The site on this target, a lysozyme inhibitor LprI N-terminal domain-containing protein from Pseudoruegeria, poses a problem of mixed chemistry. Its largely helical surface sets leucine, methionine and aromatic side chains right beside carboxylates, so a binder has to cover nonpolar surface without stranding a charge. Every structure and binding outcome here is computed, with no measurement behind it.

Target sequence: MLFAAAGFLSSGAISPANADEGDVVQIMLCFDGGGDPGTCSEEFASQCLEEAKSTSETAGAQRSCLVRLTSAWDGIHEGLMRRAAATYSGEHQARFKRYVADWARYDASACAFNAMDFAPATRDMEQLYCQLKRVLKRAEFLIASYESAQVRDPRLPLK

Starting binder, a 65-residue minibinder: MTLLRRQLRAMIRDIVDDGPISPSVFAAFRRRLRRHGIDVDSPDDVRAALRSGAAGFRFDEEDLP

The predicted pose of the binder on its target:
């Protein structure tokens, strides 16, 4: 019986419903303007830190800005996931969704383990940075999956 | 434009069209439009600018087949 072993990946994990739409839009507009994930993430972090300085909320600003950045990428990932999954149907779609969900769960575990290599004072920041890199990699896969659907069947309505 | 940019534009359009534009979404658009020499003072101005194709966005393209 699998029910007794099932734990929820809760709290502190990816929470797409908590992403601020303004943060999501800011990153997506940078992409639309020709930026790449690294450049757009650095611009976001710099803007976030400057806002913290202008409001005198600098304590913990680096961590809170990284949390905002990671949450925004989780939101982008969720949108890309819905679009890529829509190119599949039936059991194939269910298997695709499960595959990506398992990958995200593995990434969370890997980042938690990787963070143990760092001093306690920086551990939380290193875990968030790891999670950011991992969500960016998954987003690239989702984009490629959507694009490959057009190659597999050019008649697919991918609007 | 690439499939990536098309996907991102569709996601942005959904955010703008699905409800009120929040202050943070407005700030993001105002910043982008200002880089193109366009000042907007309200969410309605953002929608108008996007419908006219400002900053490379074409909401009227959603009417194309």
């Amino acid at each position: 019986m699998l029910f007794a072993a099932a734990g929820f990946l809760s709290s502190g994990a990816i929470s797409p419903a908590n992403a601020d739409e303004g943060d999501v839009v800011q990153i997506m507009l940078c992409f639309d303007g020709g930026g790449d994930p690294g450049t757009c993430s650095e611009e976001f972090a710099s803007q976030c830190l400057e806002e913290a300085k202008s409001t005198s909320e600098t304590a913990g600003a680096q961590r809170s800005c990284l949390v905002r950045l990671t949450s925004a990428w989780d939101g982008i990932h969720e949108g890309l996931m819905r679009r890529a999954a829509a190119t599949y149907s039936g059991e194939h779609q269910a298997r695709f969704k499960r595959y990506v969900a398992d990958w995200a769960r593995y990434d969370a575990s890997a980042c938690a383990f990787n963070a143990m290599d760092f001093a306690p004072a920086t551990r939380d920041m290193e875990q968030l940075y790891c999670q950011l890199k991992r969500v960016l990699k998954r987003a690239e896969f989702l984009i490629a999956s959507y694009e490959s659907a057009q190659v597999r069947d050019p008649r697919l309505p991918l609007k | 434009m690439t499939l990536l940019r098309r996907q991102l534009r569709a996601m942005i359009r959904d955010i703008v069209d699905d409800g009120p534009i929040s202050p943070s979404v407005f700030a993001a658009f105002r910043r982008r439009l200002r880089r193109h020499g366009i000042d907007v003072d309200s969410p309605d101005d953002v929608r108008a600018a996007l419908r006219s194709g400002a900053a490379g966005f074409r909401f009227d393209e959603e009417d194309l087949p």

Binder helix 1 initially lies against target M28, F31 and I143, while helix 2 covers target V25 and L29. Each mutant is built on and compared with the template, the best design so far. Edits always refer to the binder.

## Mutant 1

The M11V+S24A+R32Y+S42D variant is predicted to bind much less strongly. It has no reliable docked structure, so we can only reason from the template. There, binder M11 reaches target M28, I76, G79 and R83, binder S24 hydrogen-bonds to target D20 and G22, and binder R32 pairs with target D32. The replacements give up reach, a hydroxyl and a charge together.

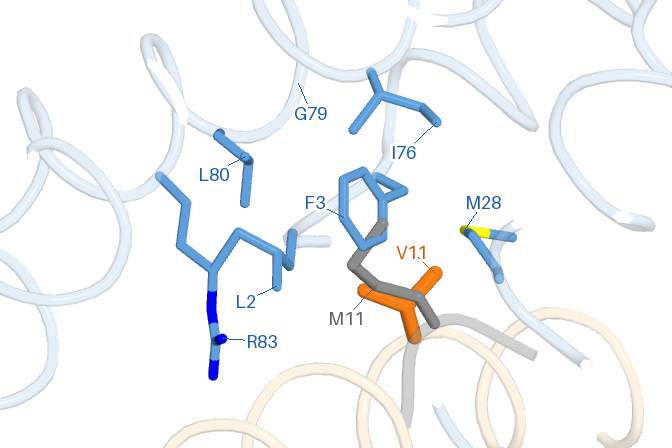
M11V near target M28, I76 and R83, with the old side chain gray, the new one orange and target residues blue. Dashes in these pictures mark polar contacts in a single prediction; the text follows the consensus of the predictions, so the two can differ.

## Mutant 2

Predicted binding with S24D+R32A+F57L+L64I worsens sharply. The complex is again too uncertain to read. Aspartate at 24 would face target D20, a likely repulsion, while alanine cannot replace the R32 salt bridge. Binder F57 also gives up its ring against target L29.

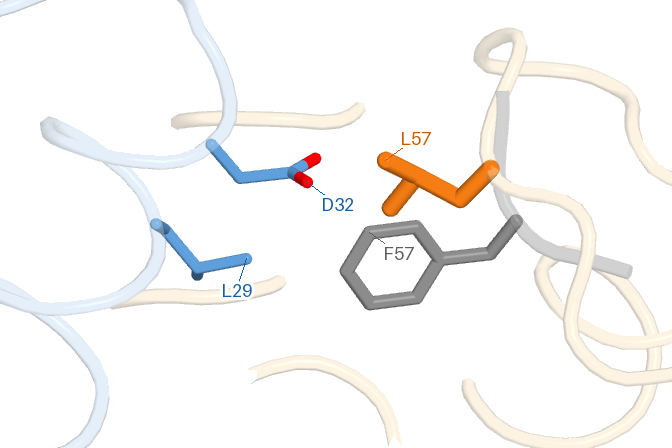
F57L laid onto the template's pose, beside target L29 and D32.

## Mutant 3

Q7M+R9Y+M11F in the binder is predicted to strengthen binding greatly. The pose shifts. Binder position 7 leaves target Y146, and its methionine settles against target M28, G79, L80 and R83, much of the surface M11 had covered. Binder F11 moves to target E21 and V25, and binder L3 gains target L80, R83 and Y146. Better nonpolar burial plausibly outweighs the lost bridge from binder R9 to target D32, though no edit is isolated. This becomes the template.

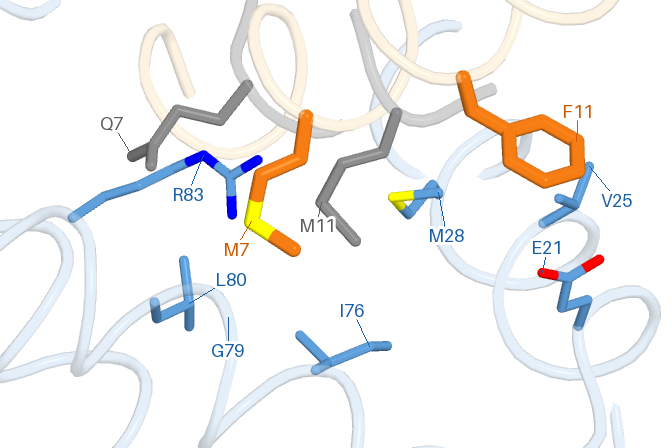
Q7M and M11F near target E21, V25, M28 and L80, with the old binder laid onto the new pose.

## Mutant 4

Introducing L8P+R32S+R58T greatly lowers predicted affinity. No dependable pose emerges. Binder L8 normally rests against target M28, L29 and D32, and proline would both shrink that contact and disturb helix 1. Serine also removes the charge at binder position 32.

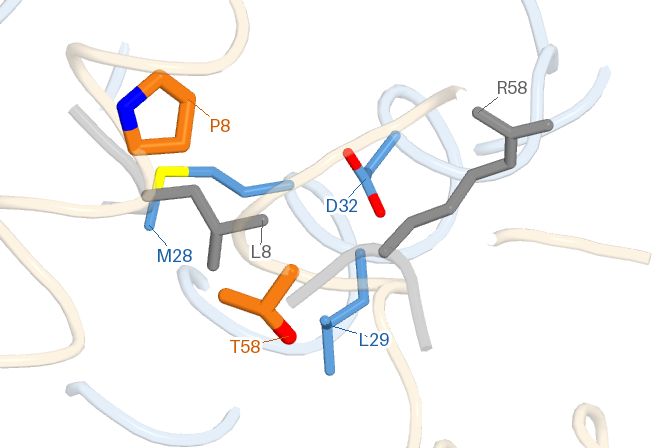
L8P and R58T laid onto the template's pose, with target M28, L29 and D32.

## Mutant 5

The F11T+D14R variant is predicted to bind more strongly. Threonine only grazes target E21 and V25, where the phenyl ring sat, but binder R14 forms a salt bridge with target E21 that aspartate could not. Reversing the charge near this acidic edge is a plausible source of the gain. Both edits enter the template.

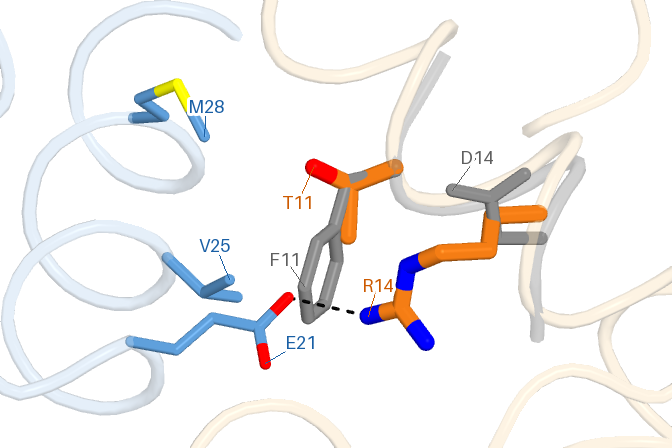
F11T and D14R beside target E21, V25 and M28.

## Mutant 6

Binding with L8E+A28N+F57I is expected to worsen considerably. Binder E8 loses target L29 and brings a carboxylate close to target D32, probably a costly pairing. Binder N28 loses target V25, I57 leaves the interface, and binder R32 drops its hydrogen bond to the target L29 backbone.

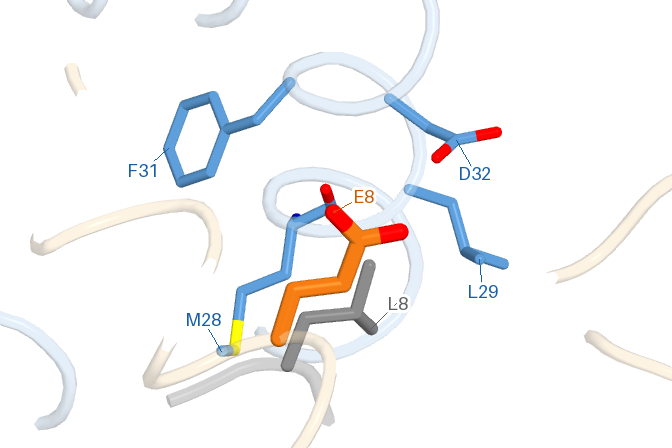
L8E among target M28, L29, F31 and D32.

## Mutant 7

L3W+V25Y+F29L weakens modelled binding severely. The binder cannot be placed with confidence. Larger rings may crowd the places where binder L3 meets target L80 and Y146 and binder V25 meets target E21, while leucine at 29 may cover less than phenylalanine.

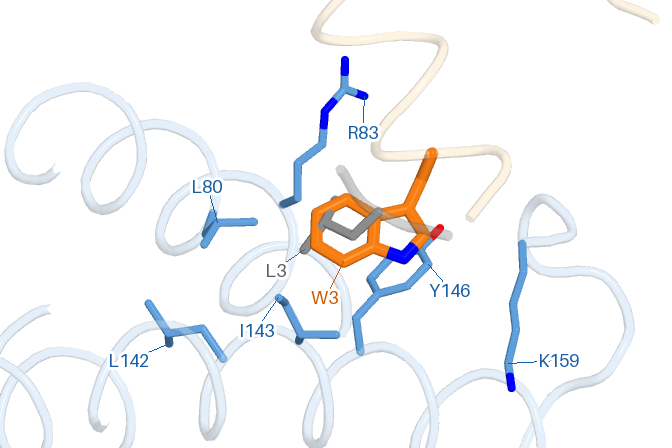
L3W with target L80, R83, I143 and Y146.

## Mutant 8

Introducing M7R+F29L+R32W cuts the expected affinity steeply. Binder R7 keeps target M28 but loses I76, G79, L80 and R83, consistent with a charge being unwelcome on that largely nonpolar patch. Binder L29 only brushes target V25 and L29. Tryptophan at 32 still touches target L29 but forfeits the hydrogen bond and salt bridge.

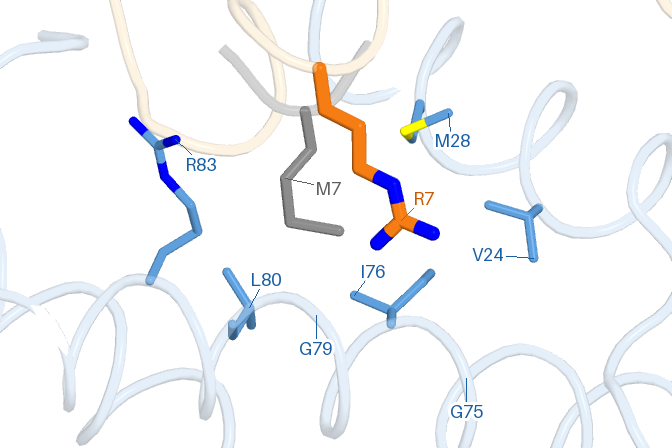
M7R near target M28, I76, L80 and R83.

## Mutant 9

The R14F+S24A+D63H variant is expected to bind far less strongly. Binder F14 abandons target E21, and binder A24 cannot hydrogen-bond to target D20 or the G22 backbone. Position 63 stays off the interface, so the lost polar contacts are the likelier cause.

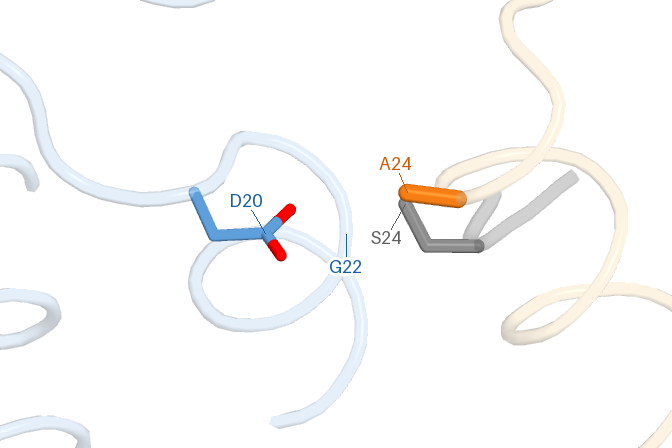
S24A beside target D20 and G22.

## Mutant 10

Computed binding with A28Q+F29I worsens greatly. Binder Q28 gains a hydrogen bond to target Q26, but binder R31 loses its own, along with its bridge to target E51. Binder I29 no longer holds target V25 or L29. The new bond apparently cannot pay for these losses.

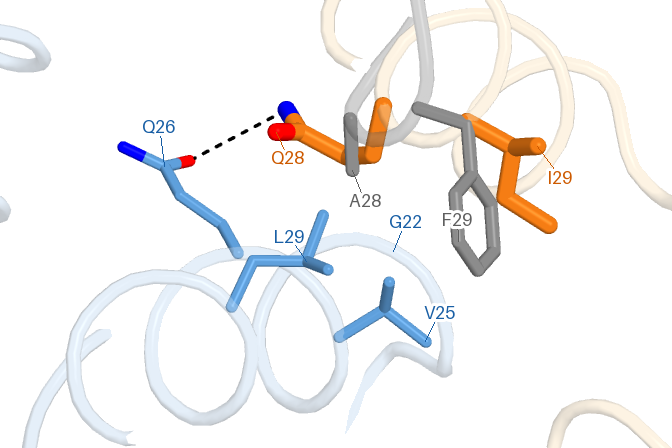
A28Q and F29I facing target G22, V25, Q26 and L29.

## Mutant 11

L3M+T11Y+F29W+R32H is predicted to weaken binding substantially. No trustworthy pose shows why. Tryptophan may overfill the space against target V25 and L29, and a short, mostly neutral histidine is a poor substitute for arginine opposite target D32.

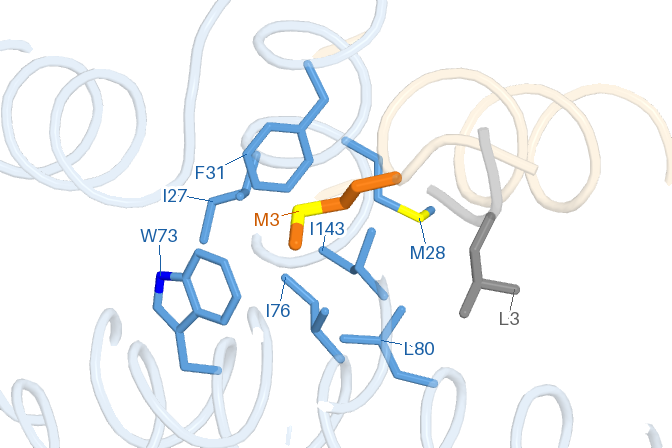
L3M laid onto the template's pose, with target M28, F31, L80 and I143.

## Mutant 12

Introducing L3Y+L4K+L8Y+F29Y markedly decreases predicted affinity. Binder Y3 trades target L80 and R83 for I143 and E147. Binder K4 hydrogen-bonds to the target G35 backbone but leaves L80 and I143, and binder Y8 retains only target M28. Binder Y29 keeps its partners, which points toward the replaced helix 1 leucines.

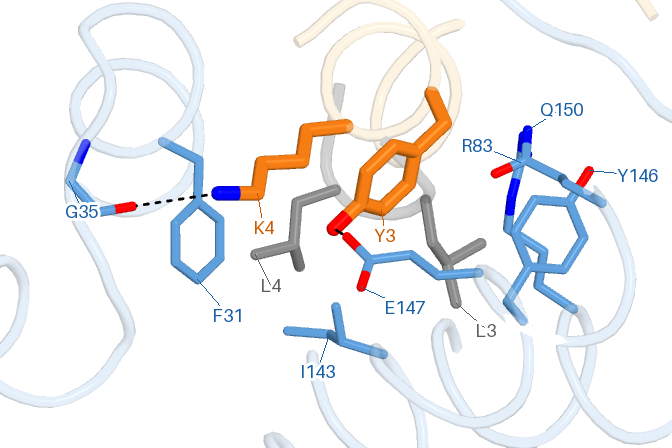
L3Y and L4K near target F31, G35, I143 and Y146.

## Mutant 13

The M1L+L3D+L4R+R14K variant is predicted to bind much more weakly. Binder D3 forms a salt bridge with target R83, R4 reaches the target G35 backbone, and K14 preserves the bridge to target E21. Yet positions 3 and 4 both lose target L80, suggesting that polar contacts do not replace leucine burial here.

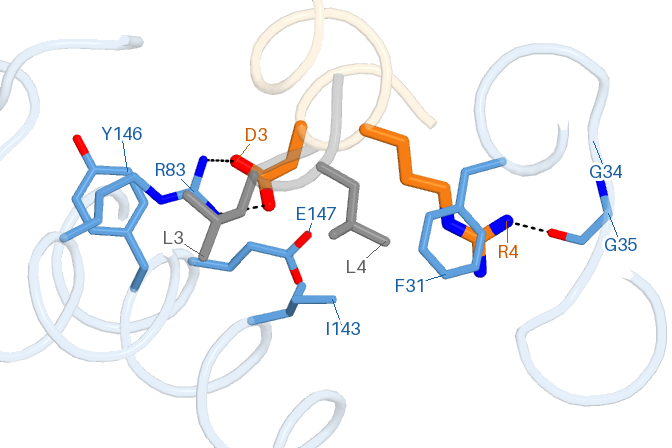
L3D and L4R with target F31, G35, R83 and I143.

## Mutant 14

Predicted binding with T2S+R5Q+R6I+P65R improves. Binder Q5 exchanges a salt bridge to target D32 for a hydrogen bond. Binder I6 gives up a hydrogen bond to target Y146 but lies against that ring and L158. Binder S2 meets target F31, L4 gains target M28, and R65 skims the target's C-terminal loop. Closer packing may explain the gain, and the whole set joins the template.

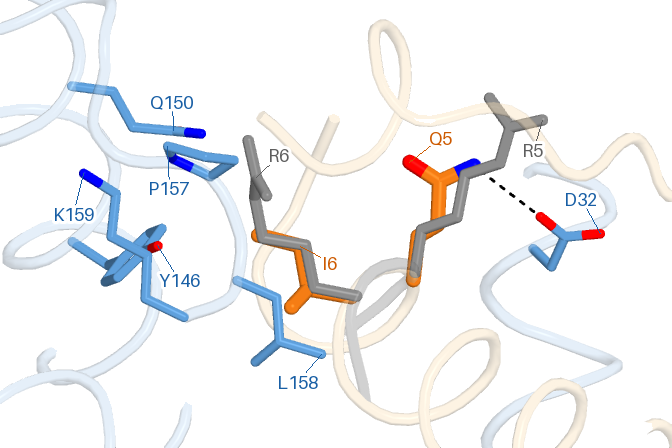
R6I and R5Q near target D32, Y146 and L158.

## Mutant 15

S2N+L4F+F29N+R32Q is expected to weaken binding drastically. The placement is unreliable. Phenylalanine may not fit where binder L4 sits among target M28, F31, L80 and I143, while the amides at 29 and 32 remove a ring and a charge from helix 2.

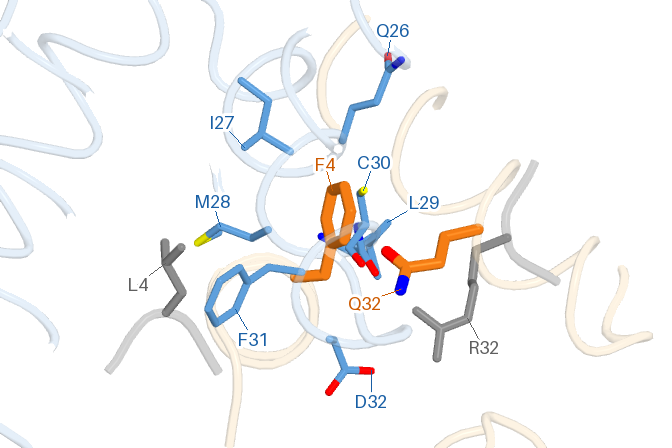
L4F and R32Q laid onto the template's pose, with target M28, L29, F31 and D32.

## Mutant 16

Introducing M7Q+S24D+A28P+F29M sharply reduces computed affinity. No convincing complex results. Glutamine makes binder position 7 polar again, aspartate would confront target D20, and proline probably distorts helix 2. Any of these could contribute.

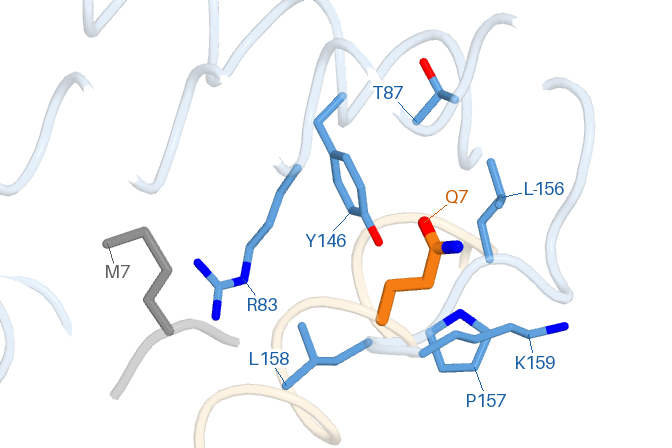
M7Q laid onto the template's pose, with target R83, Y146 and L158.

## Mutant 17

The L4M+L8P+F57D+L64Q variant is expected to bind far more weakly. Its pose is unresolved. Proline again threatens helix 1, and aspartate replaces the binder ring that covers target L29 with a charge.

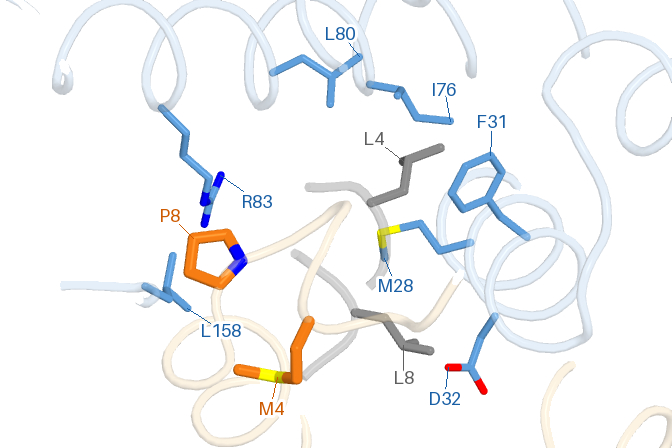
L4M and L8P laid onto the template's pose, with target M28, F31, D32 and L80.

## What the target wants

The best design is mutant 14, which also carries the edits of mutants 3 and 5, with R9Y retained and position 11 ending as threonine. It is predicted to bind far better than the start, through a confidently modelled interface.

Final sequence: MSLLQIMLYATIRRIVDDGPISPSVFAAFRRRLRRHGIDVDSPDDVRAALRSGAAGFRFDEEDLR

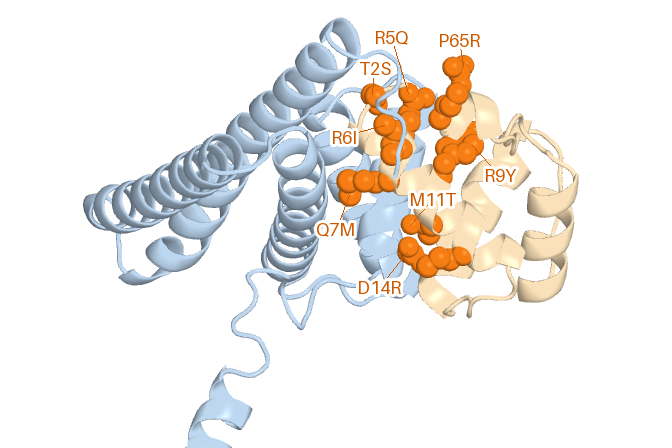
The final complex, with the target pale blue, the binder pale orange and side chains that differ from the start as orange spheres.

Because edits always come in groups, preferences at single positions are inferences. The predictions favor an aliphatic face on binder helix 1: leucines at 3, 4 and 8, isoleucine at 6 and methionine at 7, together covering target M28, F31, L80, I143 and Y146. They also favor a small residue at binder 28 and phenylalanines at 29 and 57, around target V25 and L29.

At the rim, they favor partners for the target's acids: binder S24 for D20, Q5 and R32 for D32, R31 for E51 and R35 for E43. Binder R14 arrives with a predicted gain, though its bridge to target E21 is not among the final model's steady contacts. The things to avoid are charges or bulky rings in place of the helix 1 leucines, polar residues at 7, carboxylates facing target D20 or D32, prolines within the helices, and new polar contacts bought at the cost of nonpolar packing.